Scientist: The target is a peroxiredoxin family protein from Candidatus Hakubella thermalkaliphila: MKEKMTIIVFSGDMDKAMASFILATSAAAAGMDVTMFFTFWGLNVLKRNEGGIQSRGIMRKMLNWMNRGGSRRLPLSKFDMVGMGRWMMKKLMKESKMPTVDELITMAKEMGVRLVACTTTMGVMGLSKDAFIPEVDSFAGASAYLGEAKEGRVNLFI

The starting design is a 63-residue minibinder: SSEEEEHKRKALGVAKRFLEMAKRFLDTAEKMKGIDEDFARDLISLAIITIVSAIAFTKYALN

Folding the sequences together gives this model.
Amino acid sequence: MKEKMTIIVFSGDMDKAMASFILATSAAAAGMDVTMFFTFWGLNVLKRNEGGIQSRGIMRKMLNWMNRGGSRRLPLSKFDMVGMGRWMMKKLMKESKMPTVDELITMAKEMGVRLVACTTTMGVMGLSKDAFIPEVDSFAGASAYLGEAKEGRVNLFI
Amino acid sequence: SSEEEEHKRKALGVAKRFLEMAKRFLDTAEKMKGIDEDFARDLISLAIITIVSAIAFTKYALN
């Protein structure tokens, strides 16, 4: 019987998302059953990079535009600059071939890590399932996560 | 056992990929020195975590 690990990904920051995927992939490679549960700002990690804003109402469209997210749009936890500074940093990261969140998502999926998006916070933000990448395995609320976490040997909040 | 050997082969693959990622994290950290020292330190930390994981998987794969 495989030992279970769960990770709540609350933060939408790039460095924290990368750390969570590295930990999840490592645990899965070591033979653990790993589930990552994305909630609140963590949902931004799993939003599509392409396509339009998927919300009804002008106010909710404005809010989702301001917090569009996507693996290529995640802010840095300590270095959240807008405009030219962010563009320059992204350019330098591309030139140095920094590992991307997309690569880490792919590796986690290859190792069998389950990616779960929180339906409760999707409802609050007016997001449909279509706003998310196909790599998302399921959509579930906090009660489903807690059911898994009760059996978890290792449960992390990032 | 055939199943155990497959797990060891997979673990070695993961270790190699993590070492490649760690190098890329360090290359980025080097470019960030003098620009954003806090970000450079975060990238070094990510590289260290990745390297430690790679060591563990290498030990498993070669035993």

What is the site like?

Colleague: It is mostly helical and rich in nonpolar residues, including the target's Met18, Ile22, Met89, Met93, Met98 and Met107, alongside acidic Asp15, Glu103 and Glu110. All structures and effects here are predicted rather than measured, and real binding may differ.

Scientist: With the start as our reference, what does phenylalanine 18 to asparagine do in the binder's first helix?

Colleague: Predicted affinity falls. Neither design is placed reliably on the target, so contacts cannot explain why.

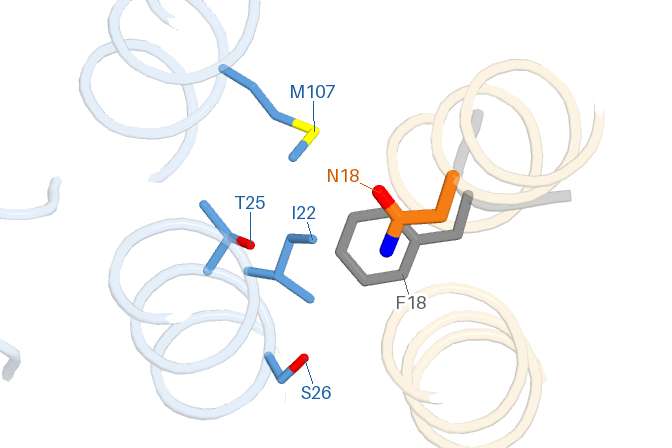
Phenylalanine 18 (gray) to asparagine (orange), with target Ile22, Thr25, Ser26 and Met107 in blue. Here and below, any dashes link polar atoms that lie close in one sampled model; the discussion ignores those that don't recur across predictions.

Scientist: And arginine 24 to tyrosine, in the same helix?

Colleague: The predicted effect is negative. A positive charge gives way to an aromatic ring, but the binding geometry remains uncertain.

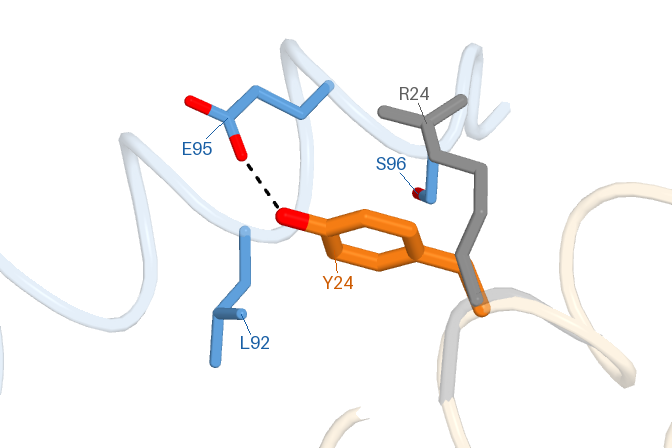
Arginine 24 to tyrosine near target Leu92, Glu95 and Ser96, with the old binder overlaid on the new pose.

Scientist: Next door, phenylalanine 25 to serine?

Colleague: Predicted binding is reduced. Losing a large nonpolar surface may matter, though there are no dependable contacts to check.

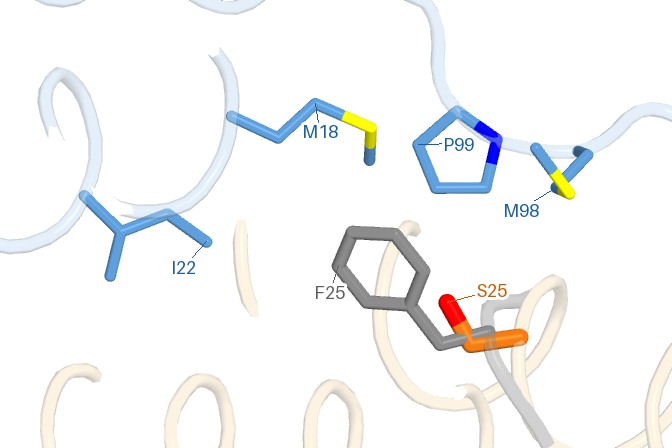
Phenylalanine 25 to serine, with target Met18, Ile22, Met98 and Pro99.

Scientist: What about leucine 46 to arginine, in the second helix?

Colleague: Predicted affinity is lower. This adds charge at a nonpolar position, again without a trustworthy placement. The start remains the reference.

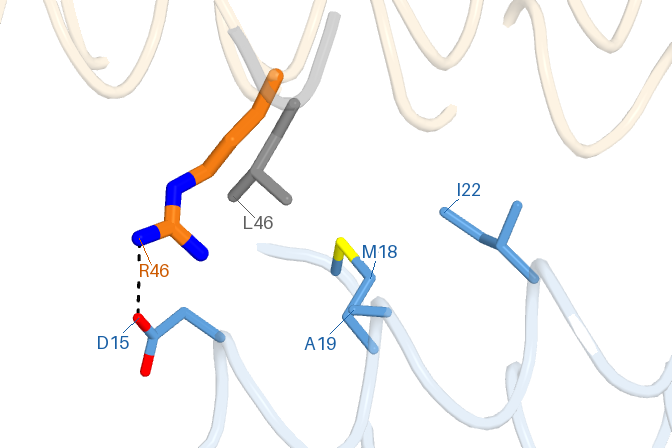
Leucine 46 to arginine, with target Asp15, Met18, Ala19 and Ile22.

Scientist: And aspartate 42 to lysine, one turn earlier?

Colleague: Predicted affinity rises sharply, and this variant becomes the reference. The binder now has a defined position, with its Lys42 against the target's Asp15. The original aspartate probably repelled that acidic residue.

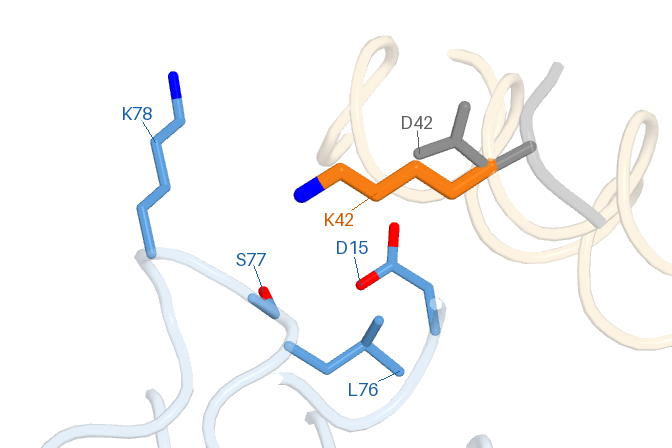
Aspartate 42 to lysine, with target Asp15, Leu76, Ser77 and Lys78.

Scientist: From there, arginine 17 to asparagine, in the first helix?

Colleague: Predicted binding is greatly reduced. Both side chains touch target Met107, but the short, neutral asparagine loses the salt bridge to target Glu110, a likely cause. Binder His7 also loses its hydrogen bonds to the target's backbone.

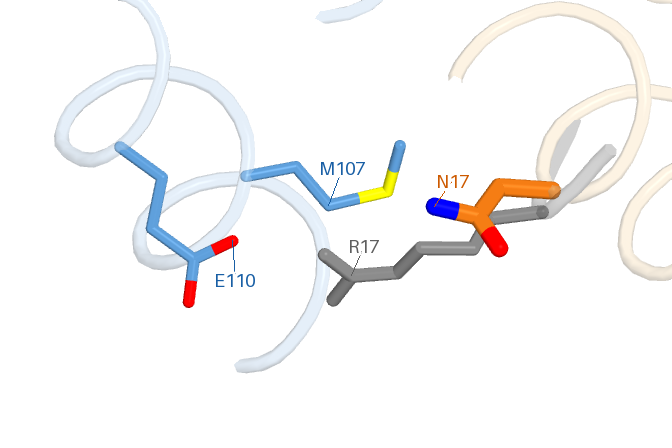
Arginine 17 to asparagine, with target Met107 and Glu110.

Scientist: What about threonine 28 to leucine with phenylalanine 39 to tyrosine, one in each helix?

Colleague: The predicted effect is strongly negative, and the placement becomes uncertain. In the reference, Thr28 hydrogen-bonds to target Ser96, while Phe39 nestles among target Leu76, Met89, Met93 and Met98. Leucine cannot make that bond, and tyrosine brings a hydroxyl into greasy surroundings. Either could be responsible.

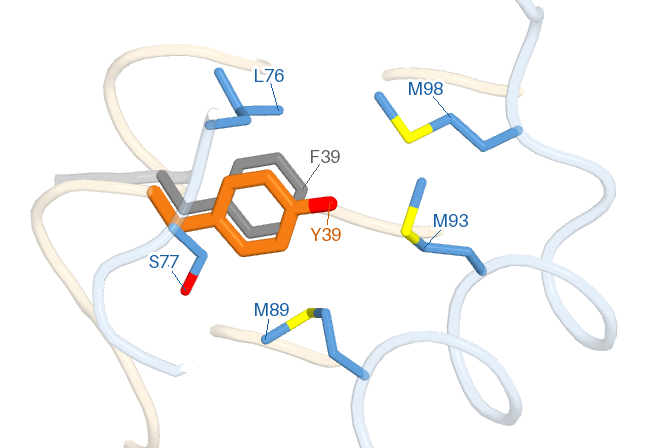
Phenylalanine 39 to tyrosine, with target Leu76, Ser77, Met89, Met93 and Met98.

Scientist: And arginine 17 to asparagine together with phenylalanine 25 to glutamine?

Colleague: Predicted affinity is far lower, with no reliable docking. Glutamine replaces a ring that lay against target Met18 and Pro99. However, the substitution at 17 is very costly alone, so glutamine's share is unclear.

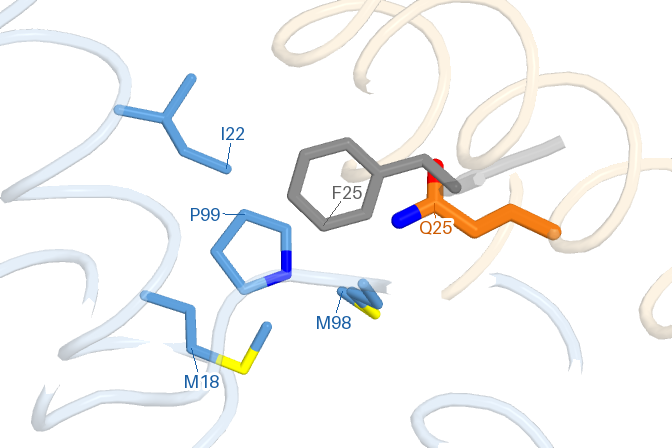
Phenylalanine 25 to glutamine, with target Met18, Ile22, Met98 and Pro99.

Scientist: In the binder's loop, aspartate 36 to serine?

Colleague: Predicted binding is essentially unchanged, so the reference keeps aspartate. Serine still touches target Phe79 but gives up the hydrogen bond to Ser77 and the contact with Lys78, suggesting that these add little.

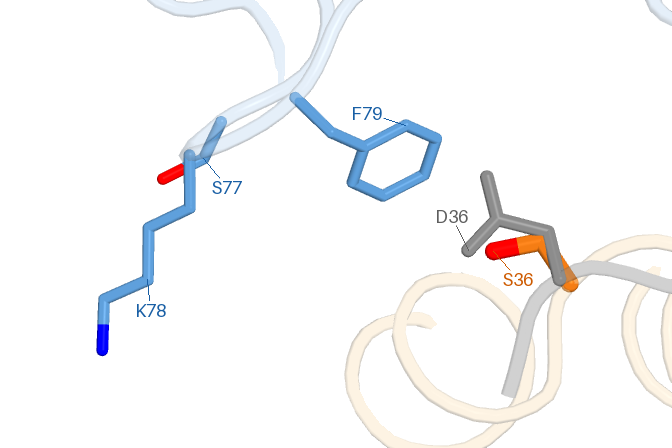
Aspartate 36 to serine, with target Ser77, Lys78 and Phe79.

Scientist: How about phenylalanine 25 to tyrosine plus methionine 32 to glycine, both in the first helix?

Colleague: Predicted affinity falls steeply, and the binder has no dependable position. Glycine removes the side chain that met target Met89 and Leu92 and may loosen the helix, while tyrosine adds polarity to a nonpolar contact. Their effects cannot be separated.

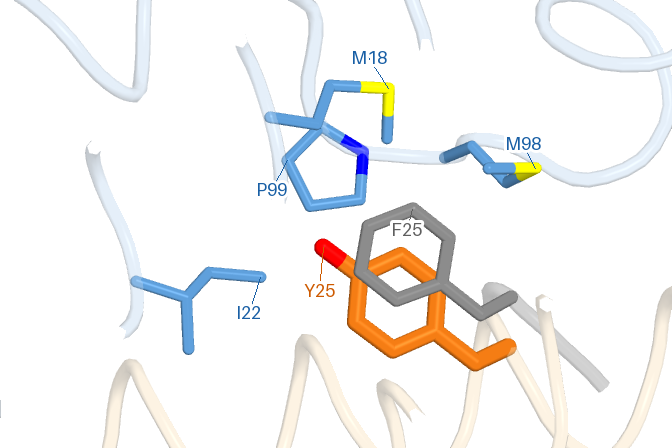
Phenylalanine 25 to tyrosine, with target Met18, Ile22, Met98 and Pro99.

Scientist: And arginine 24 to lysine, with isoleucine 35 to valine in the loop?

Colleague: Predicted binding is much reduced, and the complex is poorly defined. In the reference, Arg24 forms a salt bridge with target Glu103 and hydrogen-bonds to the backbone of target Lys97, while Ile35 touches target Phe79. Lysine may not manage both polar interactions, and valine has less reach, but neither is tested alone.

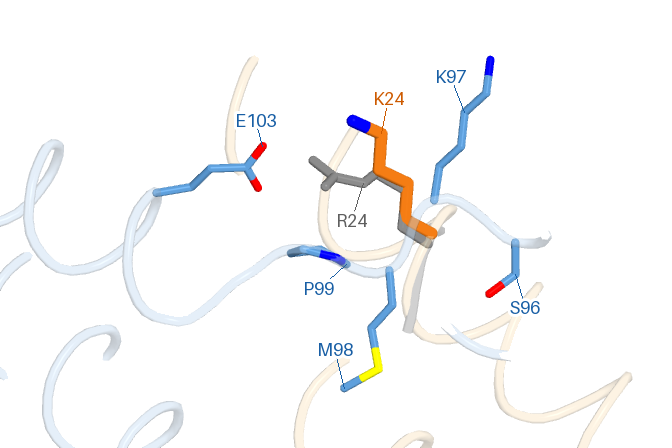
Arginine 24 to lysine, with target Lys97, Pro99 and Glu103.

Scientist: In the second helix, lysine 42 to tyrosine with leucine 46 to isoleucine?

Colleague: Predicted affinity stays about level, and the reference stands. Tyrosine hydrogen-bonds to the backbone of target Asp15 and reaches Met18 and Phe79. Isoleucine keeps target Ala19 but trades Asp15 and Met18 for Ile22. Unless the substitutions offset each other, avoiding negative charge at 42 seems to matter more than supplying positive charge.

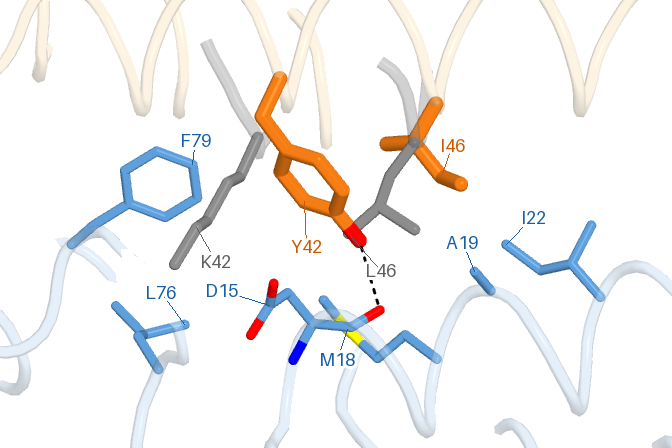
Lysine 42 to tyrosine and leucine 46 to isoleucine, with target Asp15, Met18, Ala19, Ile22 and Phe79.

Scientist: What does leucine 46 to asparagine do?

Colleague: It has a large negative predicted effect. Leucine rests against target Asp15, Met18 and Ala19, whereas asparagine only grazes them. Together with the arginine and isoleucine variants, this suggests that the position needs nonpolar bulk.

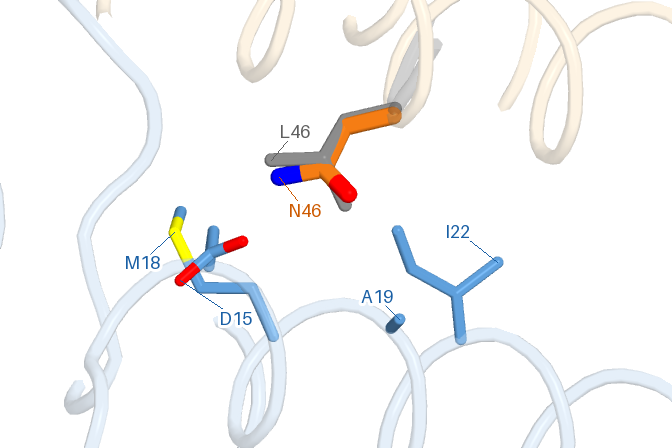
Leucine 46 to asparagine, with target Asp15, Met18, Ala19 and Ile22.

Scientist: And leucine 43 to alanine, in the same helix?

Colleague: Predicted affinity is lower. Leucine touches target Met98, while alanine, presumably too short, makes no lasting contact with the target.

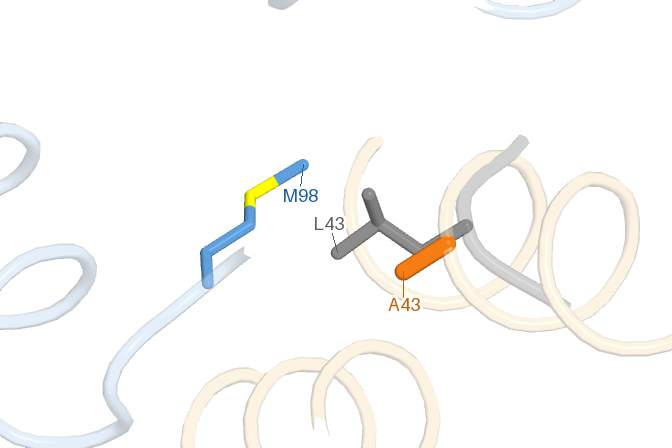
Leucine 43 to alanine, with target Met98.

Scientist: Further along, isoleucine 49 to leucine?

Colleague: Predicted binding is improved, making this the new reference. Isoleucine merely brushes target Ile22, but leucine settles against Ala19, Ile22 and Leu23. The two are the same size, so branching farther from the backbone probably fits this nonpolar patch better.

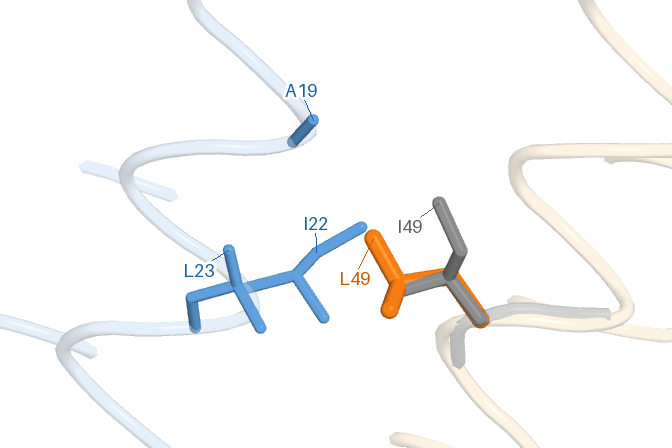
Isoleucine 49 to leucine, with target Ala19, Ile22 and Leu23.

Scientist: What about phenylalanine 25 to tryptophan?

Colleague: Predicted affinity falls, so phenylalanine stays. Tryptophan keeps target Met18 and Pro99 and adds Ile22, Met98 and Leu104, so its own contacts do not explain the drop. Elsewhere, binder His7 loses a hydrogen bond to target Ala29, and binder Ala11 loses contact with that residue. Perhaps the larger ring shifts the helix.

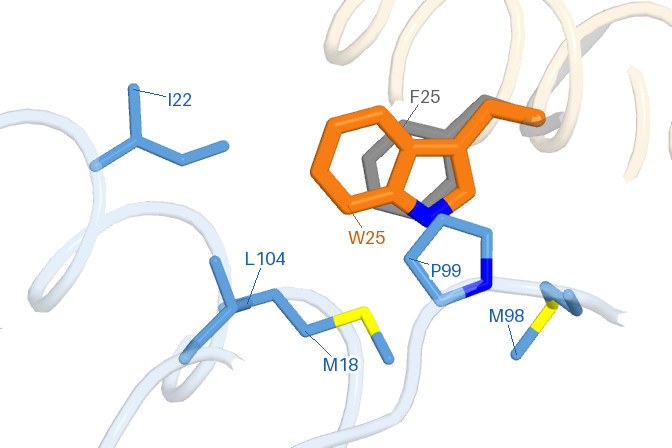
Phenylalanine 25 to tryptophan, with target Met18, Ile22, Met98, Pro99 and Leu104.

Scientist: And methionine 32 to phenylalanine with phenylalanine 57 to isoleucine, one in each helix?

Colleague: Predicted affinity is higher, and both are carried forward. Binder Phe32 keeps target Met89 and Leu92 and adds Met93, plausibly because aromatic rings sit well against methionine. Binder Ile57 keeps target Ser26 and Ala29 but loses Ala30, while binder Val14, Thr50 and Tyr60 gain contacts. Neither substitution can take sole credit.

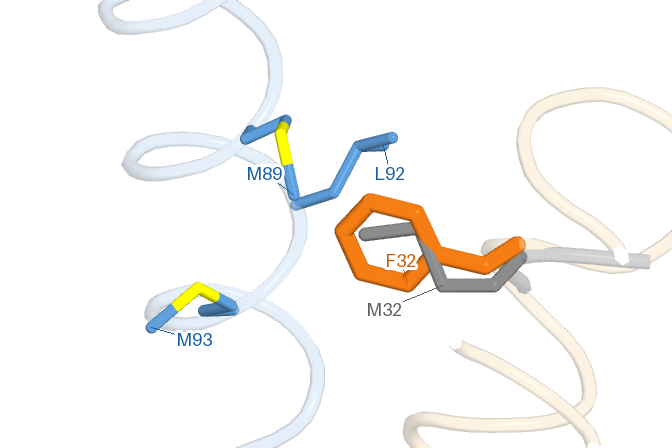
Methionine 32 to phenylalanine, with target Met89, Leu92 and Met93.

Scientist: Which variant ranks highest overall?

Colleague: That one, with predicted affinity far above the start. It combines Phe32, Lys42, Leu49 and Ile57: SSEEEEHKRKALGVAKRFLEMAKRFLDTAEKFKGIDEDFARKLISLAILTIVSAIAITKYALN

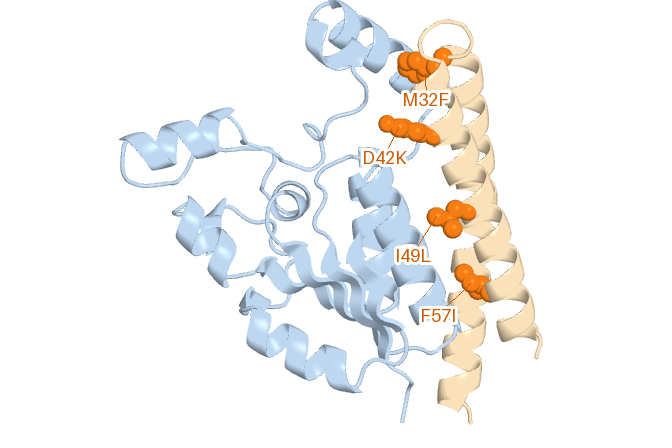
The final complex, with the target pale blue, the binder pale orange and side chains that differ from the start as orange spheres.

Scientist: So what does this target want from a binder?

Colleague: The predictions favor two helices presenting closely fitted nonpolar side chains. The binder's Phe18, Phe25, Phe32, Phe39 and Leu43 cover the methionine-rich surface, and its Leu46 and Leu49 fit around target Ala19. Polar partners complete the modelled interface: binder Arg17 for target Glu110, Arg24 for Glu103 and Thr28 for Ser96, though only the first is isolated in a well-defined complex. Binder position 36 tolerates serine.

Above all, the predictions favor keeping negative charge away from binder position 42, which faces target Asp15. They also disfavor polar replacements at 18, 25 and 46, a short side chain at 43 and loss of the charge at 17. Fit appears to count for more than size, since phenylalanine outranks tryptophan at 25 and leucine outranks isoleucine at 49.